# A helical minibinder on the surface of aspartate kinase

## The covered surface

The surface of aspartate kinase that this minibinder covers is built mainly from β-strands and neighbouring loops, with a helix at its margin. It mixes hydrophobic side chains with serine hydroxyls, charged groups and accessible backbone. The binder, 63 residues long, lays two helices against it.

Target sequence: MKDYHKIKISGTIESRGLVLISVLGVTDRPGIAGEILSYMGENNINIEYITESGNIDNSADITFCISRDDLDRAEKLIREIAEKVKAKDIKIYPGAAIIGVYGPHFREKPAIAGRLCRALGREGINILSISTSISTVSCVIDDENFARAQRAIKKVFLLPE

Starting binder sequence: SNGMTIEEQMEELARVIRSLQRRLRKAEDEKKKSKRTRREIKSLRQQIQQGLFELDELMRMAQ

Backbone model:
Amino acid sequence: MKDYHKIKISGTIESRGLVLISVLGVTDRPGIAGEILSYMGENNINIEYITESGNIDNSADITFCISRDDLDRAEKLIREIAEKVKAKDIKIYPGAAIIGVYGPHFREKPAIAGRLCRALGREGINILSISTSISTVSCVIDDENFARAQRAIKKVFLLPE
Amino acid sequence: SNGMTIEEQMEELARVIRSLQRRLRKAEDEKKKSKRTRREIKSLRQQIQQGLFELDELMRMAQ
Repeated sequence: MKDYHKIKISGTIESRGLVLISVLGVTDRPGIAGEILSYMGENNINIEYITESGNIDNSADITFCISRDDLDRAEKLIREIAEKVKAKDIKIYPGAAIIGVYGPHFREKPAIAGRLCRALGREGINILSISTSISTVSCVIDDENFARAQRAIKKVFLLPE
Repeated sequence: SNGMTIEEQMEELARVIRSLQRRLRKAEDEKKKSKRTRREIKSLRQQIQQGLFELDELMRMAQ
């Protein structure tokens, strides 16, 4: 019925069993996200998603995802980083997942991101964080909504196979 | 690349990423996971992340 209106993509981005961590009110400086990535990587903790946003007061918030399996080990490291960068607070969202799309046609990125966000919104799925690159759009959502998000994507995007 | 266009390279990379994702899903579906399986999951996630980064790099080169 509406399959010929679907946007062709190269694949989906799917990661479950995550926690979303926000390091809030860090003094904004070049390379702060890279410091977090390097510190966690040196301790064998993979960051599945990371974004940085600036605040009016020249502080920044760093938001990232790790596997829930790494949380106990990472909690000490996160507190160490937060002290080193003088963060004002740390927030943990314990049941997160990533749902997204990738493809070489994303030169029309506003249309792709809008279509993904609208598809999730029609299902009542709140987006906790979103990030885009040249070829990707990634949304962090509550893990409970992952299966519904997958079905929503299939209504809008044409998957290869 | 063996004479492939950037578009062809991106399509090949996307196919590799999808293959890694299928392996990851299979490993994640195991009910009890050994240390070997947990290491495989971690490695596959890293390879997928690297593949997506490379896809961005190929697209940037096409501009």

All structures and changes in binding described here come from computational prediction, not from laboratory measurement.

In the starting design, the binder's first helix rests Met10 on target Pro104 and Ile17 on target Tyr102, while its Arg18, Gln21 and Arg25 make polar contacts along the target strand from Ser10 to Glu14. From the second helix, Leu52 and Leu55 also meet target Tyr102, Asp56 hydrogen-bonds to the target's Ser133–Ser135 loop, and Met59 lies against target Pro104 and Ile134.

Every substitution is made in the binder. Each mutant is built from the baseline, meaning the best design so far, and is compared with it.

## The strand face and the serine loop

The Leu52→Ile mutant ranks about level with the baseline. Leucine at this second-helix position lies against target Ile13 and Tyr102, whereas isoleucine, which branches closer to the backbone, keeps only the contact with Ile13. Reaching the tyrosine from here appears dispensable, but the exchange gains nothing and Leu52 stays.

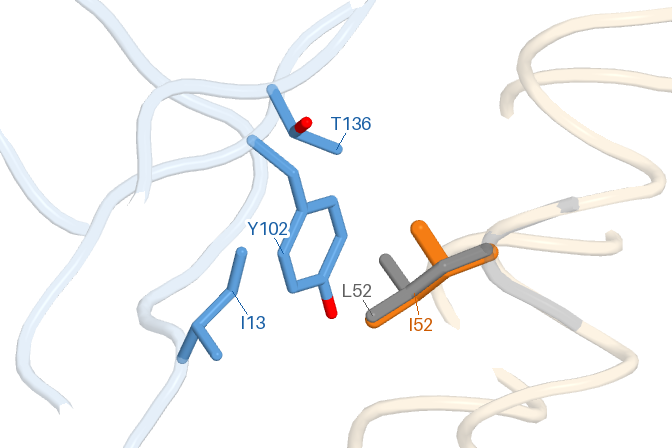
Leu52→Ile beside target Ile13, Tyr102 and Thr136, with the old side chain in gray, the new one in orange and target residues in blue. In every panel, a dashed line is a polar contact in that particular model; a bond that most other predictions lack is treated as absent in the text.

With Arg25→Lys, computed binding is essentially unchanged. The arginine, on the first helix, forms a salt bridge with target Glu14. Lysine keeps the charge but finds no lasting partner, and elsewhere binder Lys42 loses its hydrogen bond to the backbone of target Asn44. The salt bridge seems to contribute little, as is common for ion pairs that compete with water. The baseline is retained.

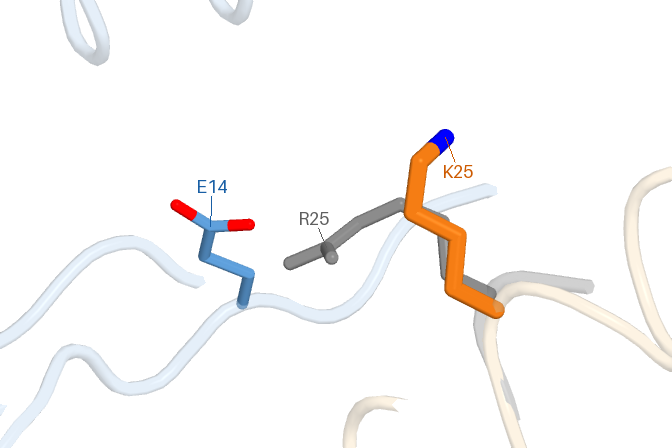
Arg25→Lys, shown with target Glu14.

Asp56→Ser gives a poorer predicted binder. Aspartate hydrogen-bonds to target Ser133 and to both the side chain and backbone of Ser135, while the shorter, neutral serine keeps only the bond to the Ser135 side chain. The polar network is thinner, although this mutant alone cannot establish that the missing bonds cause the decline. The substitution is dropped.

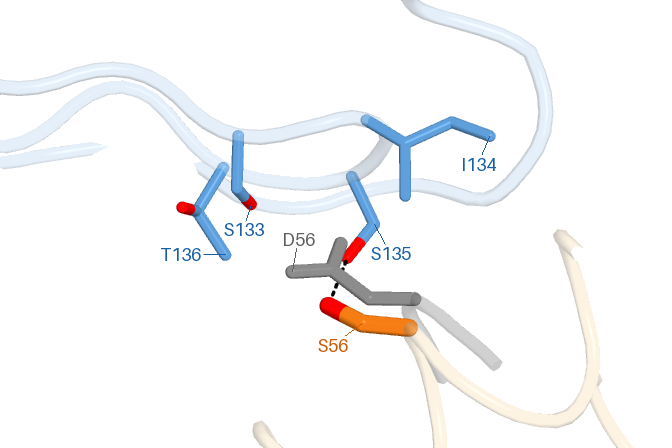
Asp56→Ser against target Ser133, Ile134, Ser135 and Thr136.

The Gln21→Glu mutant ranks lower than the baseline. From the first helix, glutamine hydrogen-bonds to target Tyr102 and the backbone of Thr12. Glutamate only grazes these residues and the adjacent Ile13 and Glu14, and a new contact between binder Arg18 and target Gly11 does not compensate. The side chains are similar in shape, so the likely causes are the loss of the amide's hydrogen-bond donor and the arrival of a negative charge near target Glu14. Gln21 is kept.

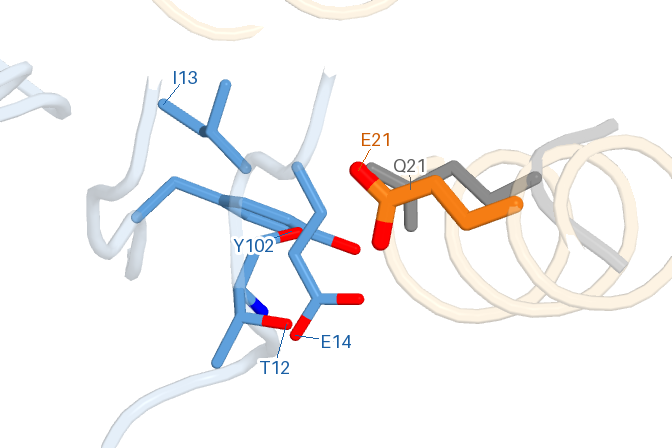
Gln21→Glu among target Thr12, Ile13, Glu14 and Tyr102.

For Ile17→Asn + Asp56→Ile, computed binding goes down sharply. The mutant cannot be placed reliably on the target, so its contacts are unknown. In the baseline, Ile17 offers a hydrophobic surface to target Tyr102 and Asp56 offers a carboxylate to the serine loop. The pair reverses the polarity of both positions, and either mismatch could be responsible. Neither substitution is carried forward.

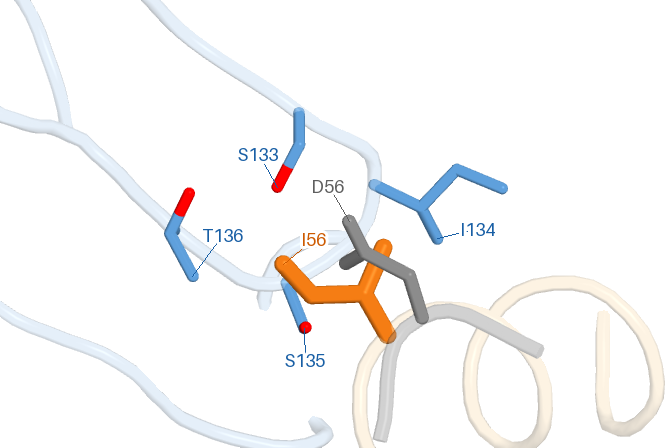
Asp56→Ile near target Ser133, Ile134, Ser135 and Thr136, with the mutant superimposed on the earlier design's pose.

## Around target Tyr102 and outside the contact area

Val16→Gln leaves the ranking about where it was. Neither side chain at this first-helix position makes a persistent contact with the target, which probably explains why a small hydrophobic residue can give way to a longer polar one. The baseline keeps its valine.

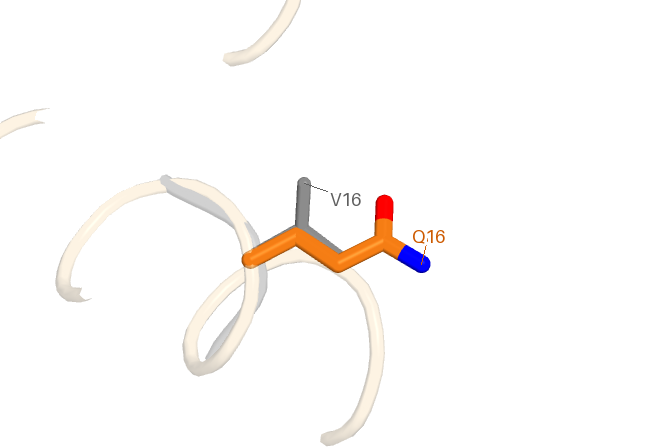
Val16→Gln, with no target residue near enough to be drawn.

The Leu55→Phe mutant is a much better predicted binder. Leucine on the second helix touches target Tyr102 and Ser135. Phenylalanine preserves those contacts and extends to target Ser10, Gly103 and Pro104. Its broad, flat ring appears to fill space that leucine leaves open where the strands and loops meet, and glycine and proline both offer good surfaces for an aromatic ring to lie on. This mutant becomes the baseline.

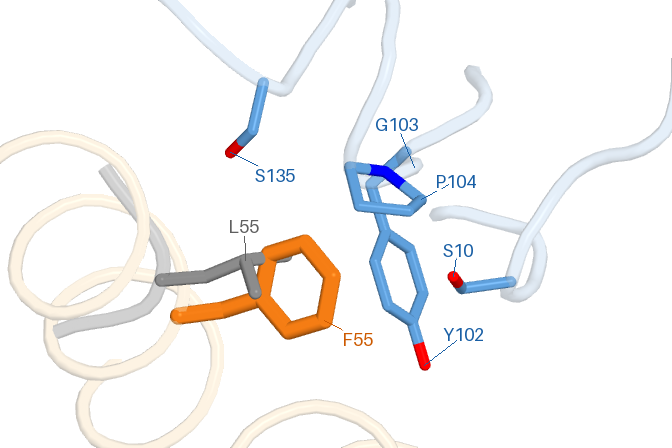
Leu55→Phe surrounded by target Ser10, Tyr102, Gly103, Pro104 and Ser135.

Leu24→Asn + Asp56→Tyr ranks lower than this new baseline. On the first helix, Leu24 only brushes target Glu14, and asparagine makes no stable contact. At position 56, tyrosine leans on target Ser133 and Ile134, whereas aspartate both touches Ile134 and hydrogen-bonds to the flanking serines. A bulky ring may fit this loop poorly, but asparagine also favors a helix less than leucine does, and the effects cannot be separated. Both substitutions are set aside.

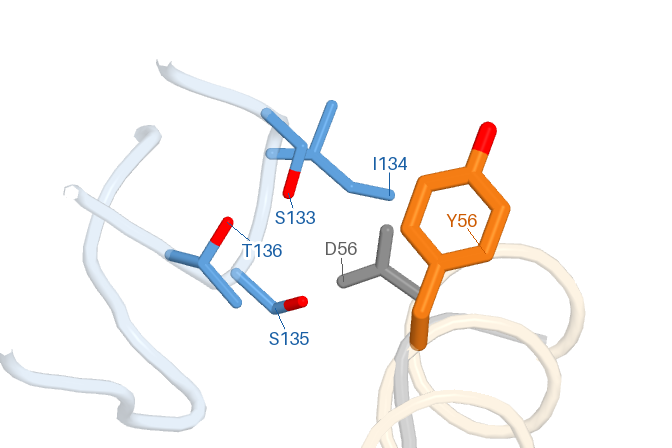
Asp56→Tyr alongside target Ser133, Ile134, Ser135 and Thr136.

With Glu54→Gln + Phe55→Leu, computed binding goes down by a large margin. Position 54 has no sustained contact with the target in either form, while the return to leucine gives up target Ser10, Gly103 and Pro104. Because the opposite exchange at position 55 produces a large gain by itself, removal of the ring is the probable cause, although an effect of Gln54 is not excluded. Glu54 and Phe55 remain.

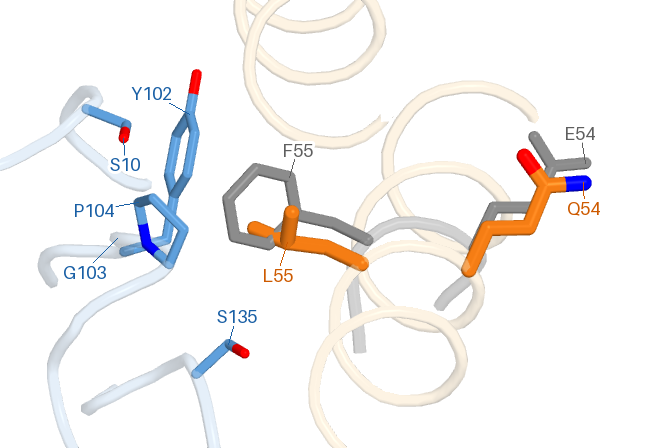
Glu54→Gln + Phe55→Leu, shown with target Ser10, Tyr102, Gly103, Pro104 and Ser135.

## The charged margin and the loops

The Met10→Ile + Lys42→Arg mutant ranks higher. Isoleucine gives up methionine's contact with target Pro104. On the second helix, Arg42 stays near the like-charged target Arg73, as lysine does, but adds a salt bridge to target Asp70.

Contacts along the first helix also change. Binder Ala14 gains a hydrogen bond from its backbone to target Tyr102, and binder Gln21 trades the backbone of target Thr12 for that of Glu14, against which it now also rests. The gain could reflect the new ion pair, a small resettling of the helix, or both, so neither substitution can be credited alone. Both enter the baseline.

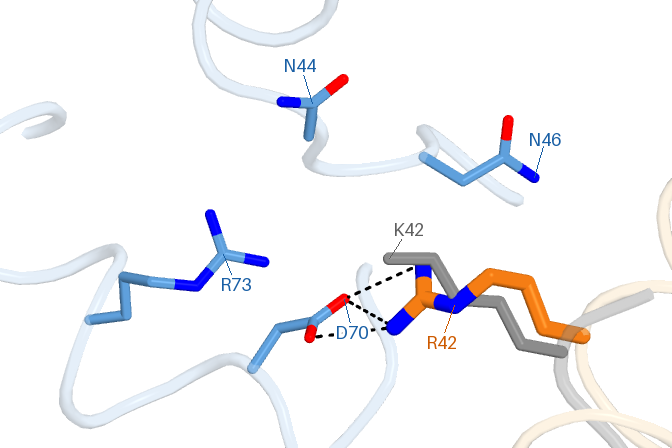
Lys42→Arg near target Asn44, Asn46, Asp70 and Arg73.

Phe55→Tyr yields a comparable predicted binder. The ring still lies against target Tyr102, Gly103 and Ser135, and the side chain now hydrogen-bonds to target Ser10. The contact with target Pro104 is lost, while binder Arg60 comes to rest on target Ile134. The aromatic ring seems to be the important feature, with no net benefit from the hydroxyl, and Phe55 is retained.

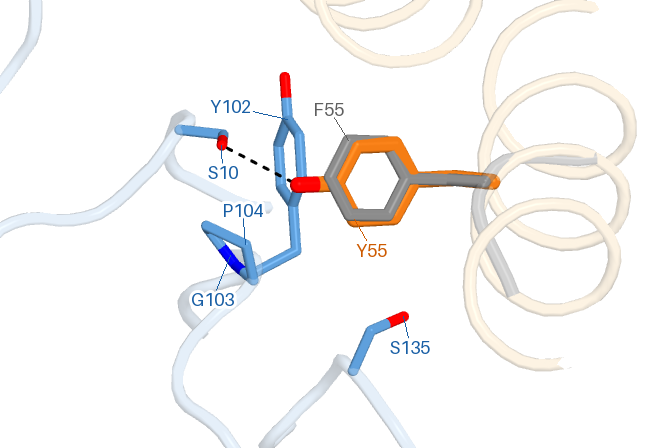
Phe55→Tyr among target Ser10, Tyr102, Gly103, Pro104 and Ser135.

The Asp56→Pro mutant ranks far lower. Proline loses aspartate's hydrogen bonds and only skims target residues Ser133 to Thr136. The effect reaches the first helix, where binder Ala14 loses its bond to target Tyr102 and binder Gln21 returns from target Glu14 to the Thr12 backbone. Proline lacks the backbone amide hydrogen that a regular helix needs, so a distortion that alters the seating of the whole binder is plausible. It is not adopted.

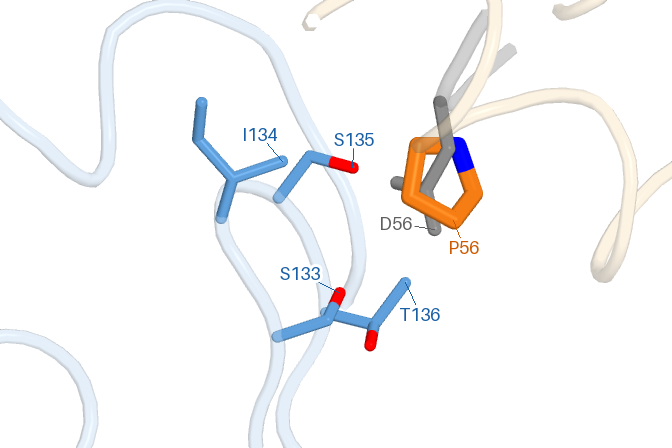
Asp56→Pro facing target Ser133, Ile134, Ser135 and Thr136.

## Polar contacts along both helices

With Arg25→Asn, computed binding goes up. The salt bridge to target Glu14 becomes a hydrogen bond, and the backbone of position 25 keeps the bond to target Arg16 that it makes in the current baseline. On the second helix, Gln46 now touches and hydrogen-bonds to target Asn46, while binder Gln49 loses its bonds to that residue and to the backbone of target Glu48.

Taken with the neutral lysine result, this suggests that positive charge is unnecessary at position 25. A compact amide may fit the strand more comfortably, though the rearranged contacts elsewhere could also contribute. Asn25 joins the baseline.

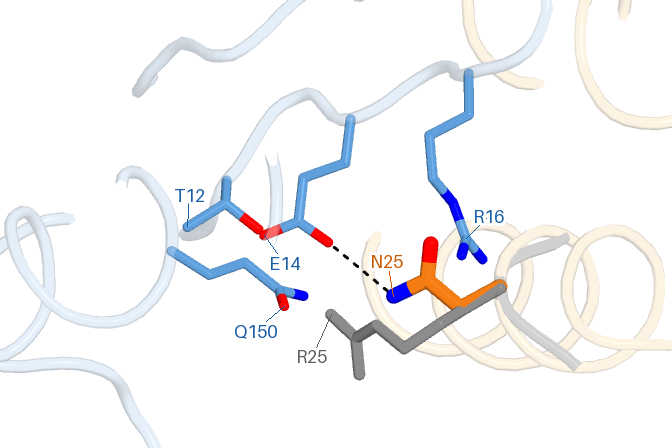
Arg25→Asn with target Thr12, Glu14, Arg16 and Gln150.

Asp56→Glu ranks on a par with the baseline. The longer acid still hydrogen-bonds to target Ser133 and Ser135 and touches Ile134, but no longer bonds to the Ser135 backbone. Binder Ala14 also loses its bond to target Tyr102, and binder Met59 its contact with target Ile134. The loop apparently accommodates a carboxylate at either length, and Asp56 stays.

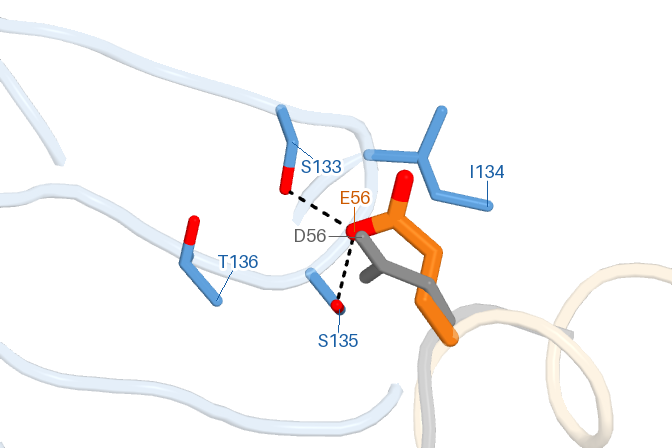
Asp56→Glu next to target Ser133, Ile134, Ser135 and Thr136.

For Arg42→Ala, computed binding holds roughly steady. Alanine makes only a glancing contact with target Asn46, losing both the salt bridge to target Asp70 and the proximity to the positive charge of target Arg73. Attraction and repulsion may nearly cancel at this margin, which cautions against attributing the earlier gain from Met10→Ile + Lys42→Arg to the salt bridge. The baseline keeps Arg42.

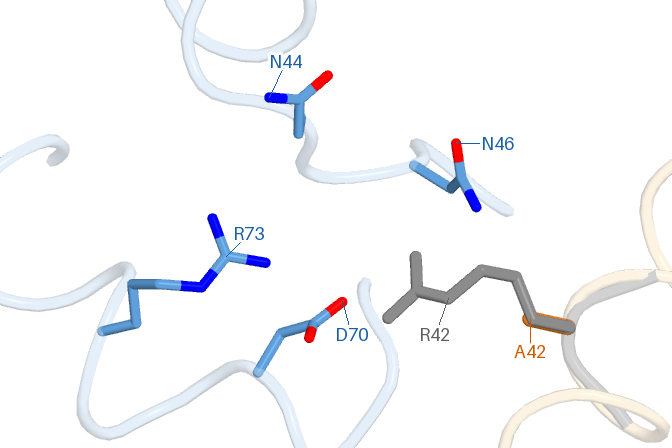
Arg42→Ala beside target Asn44, Asn46, Asp70 and Arg73.

The Asp56→Gly mutant is about as good a predicted binder as the baseline, which stays unchanged. Glycine makes none of aspartate's hydrogen bonds to the loop and scarcely reaches target Ile134 and Ser135, while binder Arg60 gains a contact with Ile134. Those bonds therefore appear dispensable, at least in this design. The contacts do not explain why glycine is tolerated when serine is not, though the two are tested on different baselines.

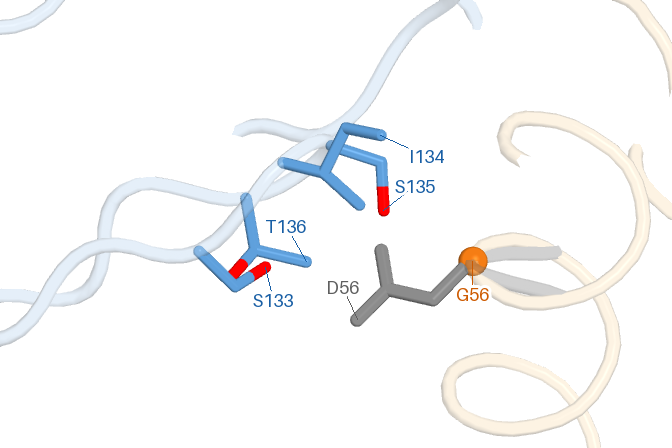
Asp56→Gly opposite target Ser133, Ile134, Ser135 and Thr136.

## The interface as a whole

The best design carries Met10→Ile + Arg25→Asn + Lys42→Arg + Leu55→Phe. It ranks far higher than the starting design, and its interface is predicted with confidence.

Final binder sequence: SNGMTIEEQIEELARVIRSLQRRLNKAEDEKKKSKRTRREIRSLRQQIQQGLFEFDELMRMAQ

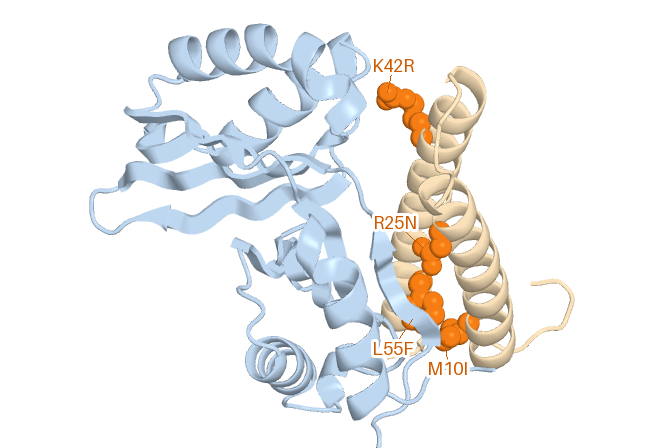
The final complex, with the target in pale blue, the binder in pale orange and the side chains that differ from the start as orange spheres.

The predictions most clearly favor an aromatic ring at binder position 55, lying between the target's Tyr102–Pro104 segment and Ser135. Phenylalanine and tyrosine serve about equally, and leucine much less well. Binder Ile17, Leu52 and Met59 complete the hydrophobic contact in the model. Of these, only position 52 is varied alone, and it accepts isoleucine.

Along the target strand that includes Thr12 and Glu14, the predictions favor neutral amides on the binder: glutamine over glutamate at position 21, and asparagine over a long basic residue at position 25. The final model also pairs binder Arg18 with target Glu161, binder Glu28 and Asp29 with target Arg16, and binder Arg38 with target Asp69. These salt bridges are untested, and the tolerance of alanine at binder position 42 shows that a modelled ion pair need not add to predicted affinity.

Facing the serine loop, binder position 56 does comparably well with aspartate, glutamate or glycine. The predictions argue strongly against proline there and plainly against serine. Isoleucine and tyrosine also warrant caution at this position, although each is seen only alongside a second substitution.